# A nanobody against the ribosomal processing protease Prp

The starting design is a nanobody (VHH) modelled against the ribosomal processing cysteine protease Prp from Bacillaceae. Residues are numbered sequentially along each chain, not by an antibody scheme.

Target sequence: MIQVVFERNDNNSIHTFTMSGHAEAAERGKDLVCAGASAVSFGAVNAIAEICDVRLDVEMKGEGGFLRCRVPEKLKLDTYEKVQILLEGLFYSLKTLEEQYGQFIRITNN

Starting nanobody: QVQLVESGGGLVQAGGSLRLSCAVSGRTHLVGFMGWFRQAPGKEREFVAGIGWSGGSTYVADSAKGRFTISRDNAKNSVYLQMDSLKPEDTALYYCAASLVDPGEGSGRPFLYRYWGQGTQVTVSS

The predicted pose of the binder on its target:
């Protein structure tokens, strides 16, 4: 199962998201969900870089079965707000996958 | 924008050597990792080697291990692929690619690379 955890501050802004289990080539259907989850996640990372001029702090392990992205500290307020919009876009894109493929993917807020 | 320009391709005899260069320009502060990929006709694009842009690890595909070396020259914003002991099966169009993250061990997936060069042809004759 693909696990995605969004870690949020007290004001509900996102500071970290972690995705795991997305590189496991196991069952039919899970391969499609892994591809979709990877596409929207790296799409968001790239969009944040291109639109906001912000490179997230990225950690990957293994053969791509683990991805953690952290929002850098000390961003200007307007830049931080744009990053948050893109991260919320990612969250709701992944919720769309969970709606249809909840047996393969789970989204959690902390 | 980030621009990538490859050079150094050509025709070489089996057993010979070539050095590919990739000049990186534009918004280079966004680059996290650089990779070399190759594609032979009728085949999928294949990872060859990669290196962290500001430091970090190097990675070389099993098919190139011991024969190819990747390096970086920060002063020239350039990445190099030294290819030794070339074989006819190394014949391909070689691409330089830039990722906006440092993927570590996951560096072999073309999907991770936002910017791509136009490619330089390497042809190894038997």

The nanobody's CDR1 sits by target Ala49, Glu50 and Asp53. Its CDR3 lies along the target's helical surface from Ser38 to Glu50 and reaches strand residues Val58 and Met60. All structures and outcomes here are computed predictions, not laboratory measurements. Each trial mutates the current lead, the best nanobody so far, and is compared with it.

## CDR1 and the helical surface

Trial 1, R27D, replaces a CDR1 arginine that forms salt bridges with target Glu50 and Asp53. Computed binding goes down sharply, and the model cannot place the nanobody reliably. Aspartate probably turns attraction to this acidic patch into repulsion.

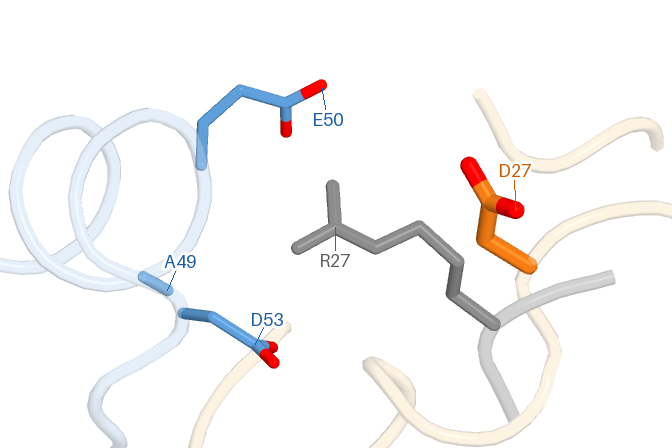
R27D near target Ala49, Glu50 and Asp53, with the old side chain gray, the new one orange and target residues blue. In every panel, a dashed line is a polar contact in that particular model; the text follows the consensus of the predictions, so the two can differ.

Trial 2, L30P, changes a CDR1 leucine resting against target Ala49 and Asp53. The result is a large drop in computed binding, with no dependable pose. Proline may both shorten the side chain's reach and distort the loop.

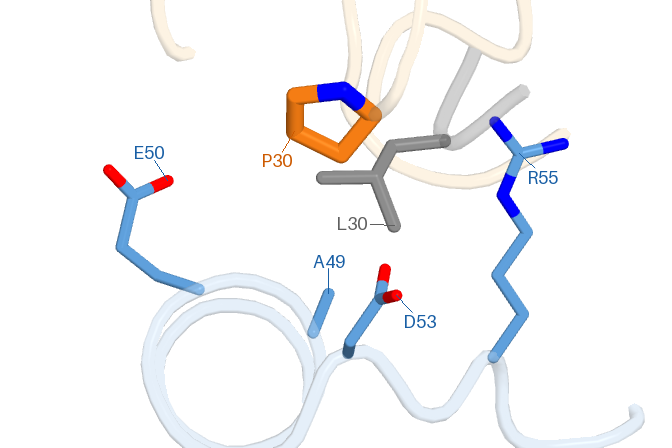
L30P near target Ala49, Glu50, Asp53 and Arg55.

Trial 3, F111I, alters a CDR3 phenylalanine lying against target Ser38, Ala39 and Phe42. Computed binding goes up, and this becomes the current lead. Ile111 still touches target Ser38 and Phe42, so a compact hydrophobic group may fit this helix better than a ring.

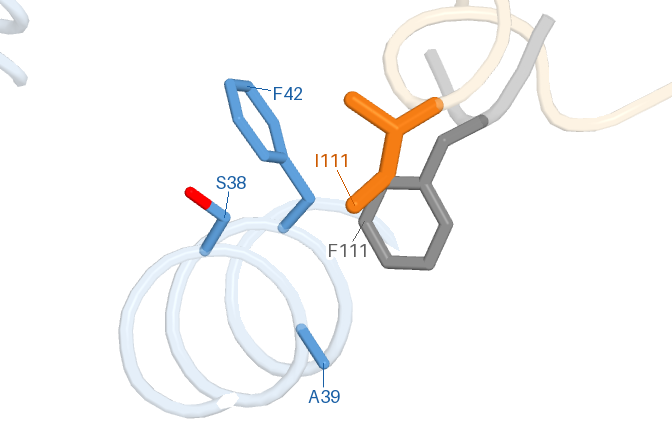
F111I near target Ser38, Ala39 and Phe42.

Trial 4, R27K, swaps the arginine that, in the current lead, pairs with target Asp53. Computed binding goes down. Lysine only grazes that aspartate, suggesting that arginine's reach and broad guanidinium group matter as well as its charge.

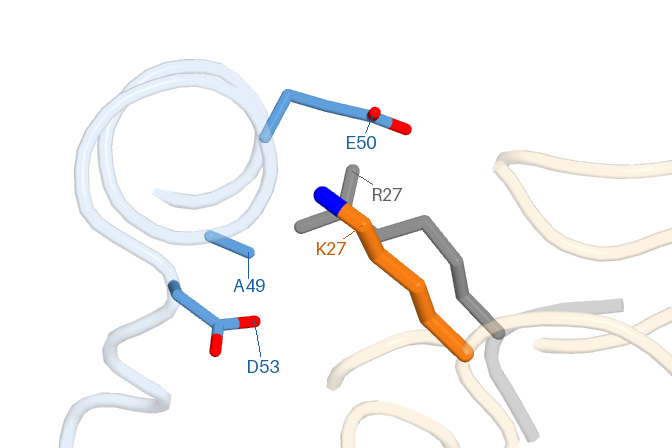
R27K near target Ala49, Glu50 and Asp53.

Trial 5, I111Y, replaces the isoleucine touching target Ser38 and Phe42. Computed binding falls. Of those partners, tyrosine keeps only Phe42. Binder Arg109 gains a hydrogen bond to the backbone of target Glu63, while binder Leu100 loses target Glu50. The bulky ring may shift CDR3.

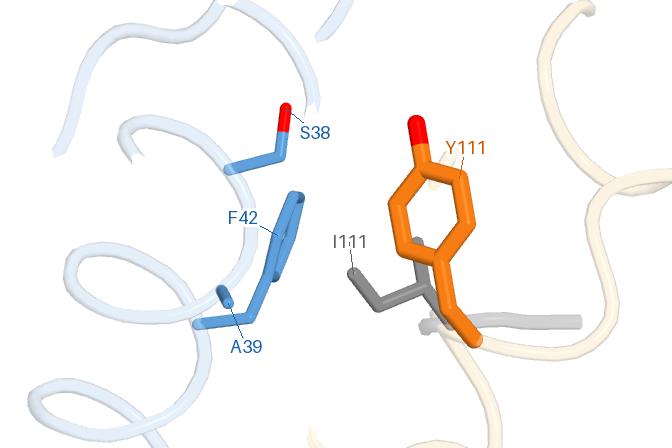
I111Y near target Ser38, Ala39 and Phe42.

Trial 6, I111T, puts threonine at the same contact with target Ser38 and Phe42. Computed binding goes down steeply, leaving the placement uncertain. Threonine is branched like isoleucine but smaller and polar, so the site probably needs more nonpolar surface.

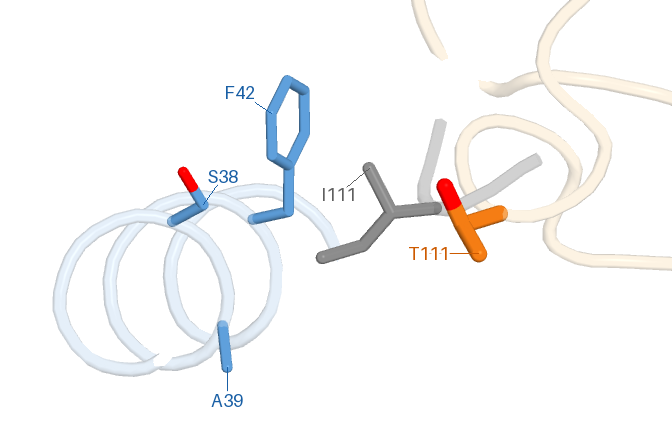
I111T near target Ser38, Ala39 and Phe42.

## CDR3 around target Asn46 and Glu50

Trial 7 is G106P/R114S. Binder Gly106 brushes target Met60 and Gly62, while binder Arg114 lies against target Asn46 and forms a salt bridge with Glu50. Computed binding goes down. Pro106 makes no lasting contact, Ser114 hydrogen-bonds to target Asn46, and binder Glu105 now touches target Lys61. The lost salt bridge is a plausible cause, but proline may contribute.

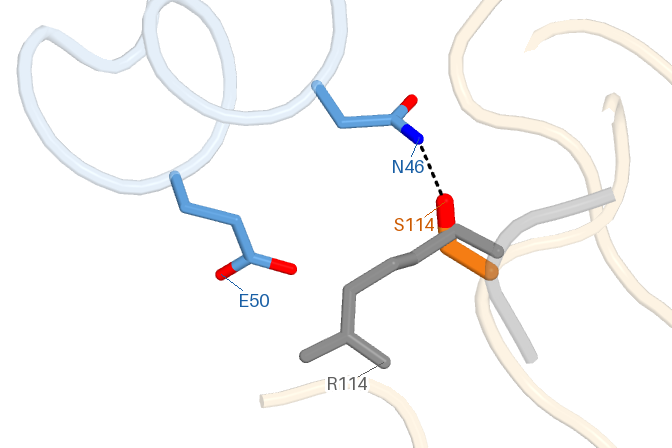
R114S near target Asn46 and Glu50.

Trial 8, L100K/G106F, changes a leucine nestled against target Asn46, Ala49 and Glu50, along with the glycine skimming target Met60 and Gly62. Computed binding drops a long way, and no reliable pose emerges. Lysine may pack poorly or phenylalanine may crowd the loop; the trial cannot separate them.

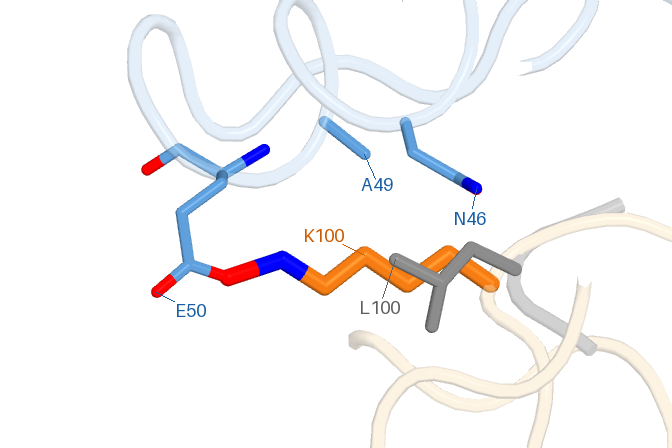
L100K near target Asn46, Ala49 and Glu50.

Trial 9, R114K, changes only the arginine contacting target Asn46 and Glu50. Down goes computed binding. Lysine keeps the Asn46 contact but loses the salt bridge, so this pairing seems to depend on arginine's geometry.

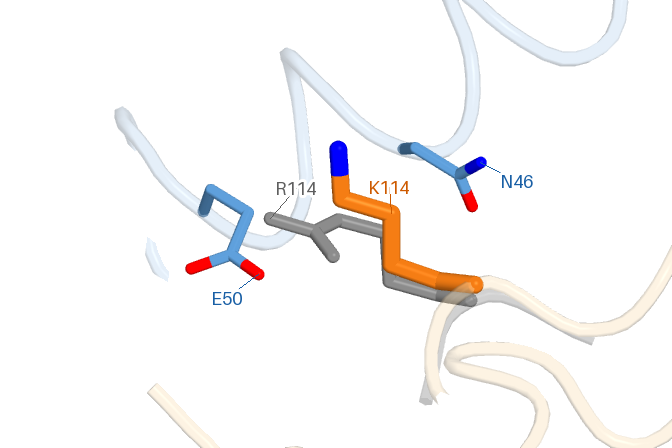
R114K near target Asn46 and Glu50.

Trial 10, Y115K, replaces a tyrosine that hydrogen-bonds to target Glu50. Computed binding goes down heavily, and the model settles on no clear pose. Although lysine complements the acid's charge, the ring may be needed to position the hydrogen bond or support CDR3.

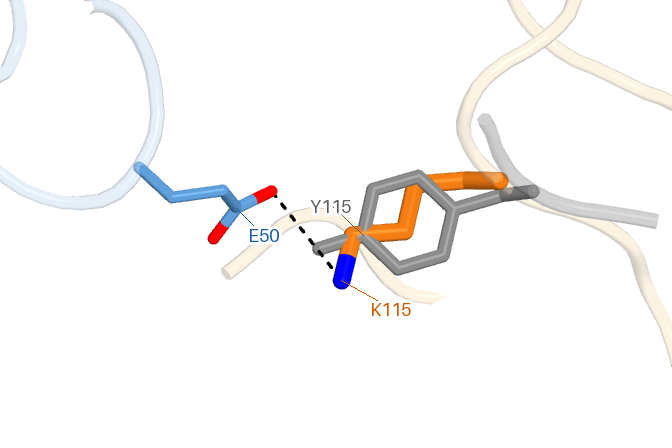
Y115K near target Glu50.

Trial 11, L100H, exchanges the leucine against target Asn46, Ala49 and Glu50. Computed binding rises, and the current lead now carries F111I/L100H. His100 keeps the Asn46 and Ala49 contacts and hydrogen-bonds through its backbone to target Arg55. Binder His29 gains packing against target Asp53, and binder Arg109 a hydrogen bond to target Ser38. A flat, polar ring may seat the loops better on this partly polar surface.

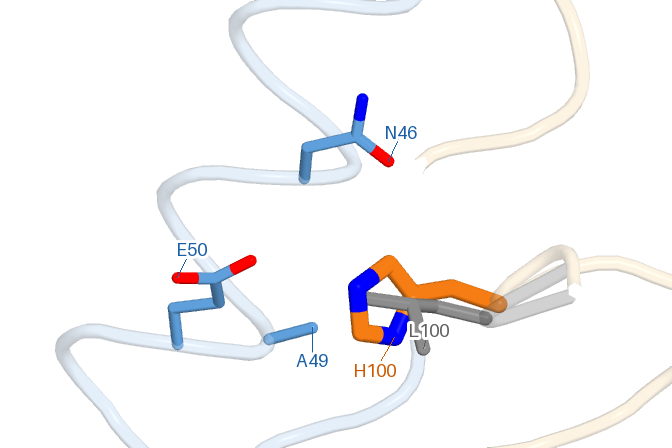
L100H near target Asn46, Ala49 and Glu50.

## CDR1 beside target Asp53

Trial 12, R27E, replaces an arginine that now hydrogen-bonds to the backbone of target Glu50 and forms a salt bridge with Asp53. Computed binding goes down. Glutamate holds no stable contact, and binder His29 loses its packing against target Asp53. As with aspartate, like charges probably repel.

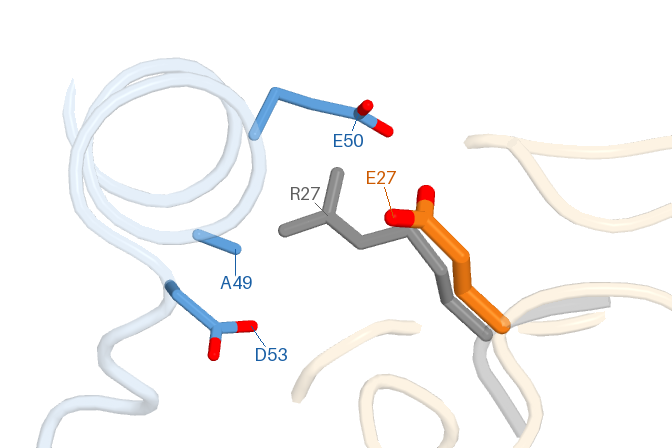
R27E near target Ala49, Glu50 and Asp53.

Trial 13, L30I, substitutes an isomer for the leucine against target Ala49 and Asp53. Computed binding decreases. Isoleucine keeps both partners, and binder Glu105 gains a hydrogen bond to the backbone of target Gly62, so the contacts do not explain the loss.

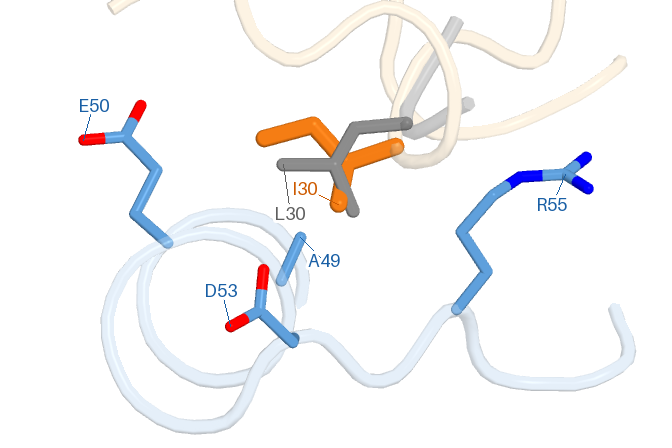
L30I near target Ala49, Glu50, Asp53 and Arg55.

## CDR3 around target Phe42 and Met60

Trial 14, L112V, shortens a leucine that touches target Phe42 and Met60. There is a large fall in computed binding, and the pose becomes unreliable. Valine may be too short to span these hydrophobic side chains.

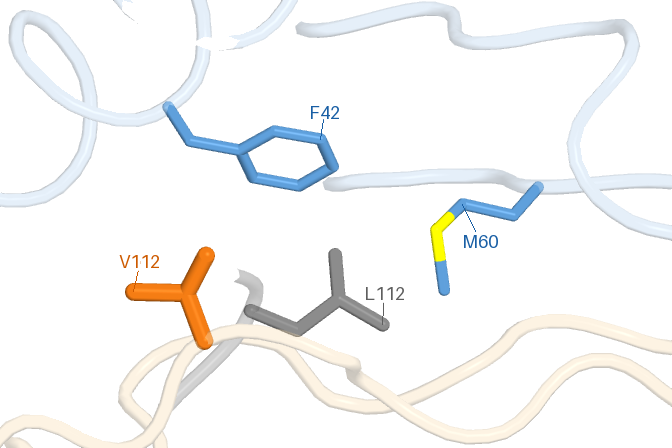
L112V near target Phe42 and Met60.

Trial 15, L112Y, enlarges the same leucine against target Phe42 and Met60. Computed binding goes down sharply, again without a trustworthy placement. Tyrosine's rigid ring and hydroxyl probably fit this patch less well.

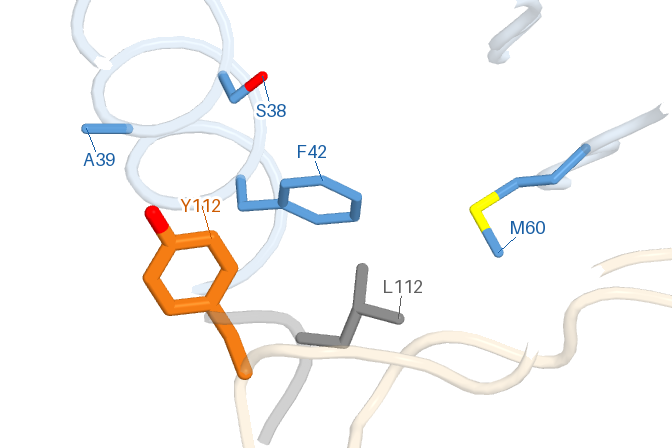
L112Y near target Ser38, Ala39, Phe42 and Met60.

Trial 16, P103A/G106N, changes a proline resting on target Met60 and the glycine just reaching target Gly62. Computed binding goes up, and both mutations join the current lead. Ala103 only brushes Met60, while Asn106 lies against it and hydrogen-bonds to the backbones of target Gly62 and Gly64. Binder Arg109 loses its bond to target Ser38. The amide plausibly anchors CDR3 and alanine may let the loop adjust, but neither mutation is tested alone.

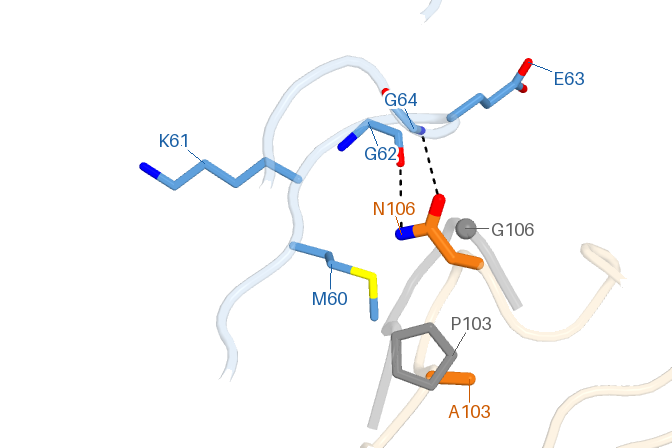
P103A/G106N near target Met60, Lys61, Gly62, Glu63 and Gly64.

Trial 17 repeats L112Y on this lead, where leucine still contacts target Phe42 and Met60. Computed binding goes down, though less severely than before. Tyrosine now touches both residues, so the contacts alone do not explain the decline. The altered loop may tolerate the ring better while leucine remains the closer fit.

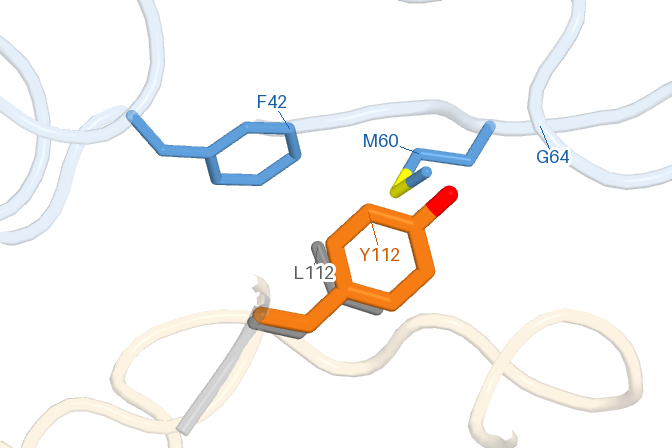
L112Y near target Phe42, Met60 and Gly64.

## The resulting design

The best design comes from trial 16 and carries L100H/P103A/G106N/F111I. Its computed binding is far above that of the start, and its predicted interface is moderately confident.

Final nanobody: QVQLVESGGGLVQAGGSLRLSCAVSGRTHLVGFMGWFRQAPGKEREFVAGIGWSGGSTYVADSAKGRFTISRDNAKNSVYLQMDSLKPEDTALYYCAASHVDAGENSGRPILYRYWGQGTQVTVSS

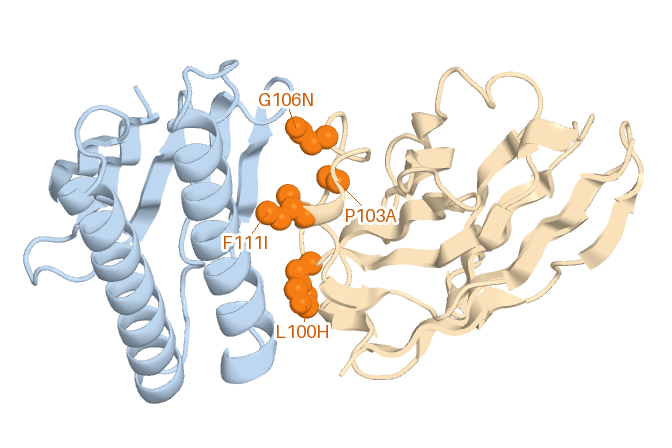
The final complex, with the target pale blue, the binder pale orange and side chains that differ from the start as orange spheres.

## What the target wants from a binder

At the acidic patch of target Glu50 and Asp53, the predictions favor arginine at binder positions 27 and 114 and tyrosine at 115. Lysine substitutes for none of them, and acids at 27 are disfavored. Nearby, they favor leucine at 30 over proline or isoleucine, and histidine over leucine at 100, against target Asn46 and Ala49.

On the hydrophobic surface around target Ala39, Phe42 and Met60, they favor medium-sized aliphatic side chains: isoleucine at binder position 111 and leucine at 112. Avoid aromatic rings and threonine at 111, and valine and tyrosine at 112. Binder His29 and Val101 also contact target Asp53 and Val58, respectively, but are untested.

At the target's Gly62–Gly64 loop, the predictions favor a binder asparagine at 106 that hydrogen-bonds to the backbone, together with alanine at 103. Proline and phenylalanine at 106 appear only in pairs that lower computed binding, so their individual effects remain unknown.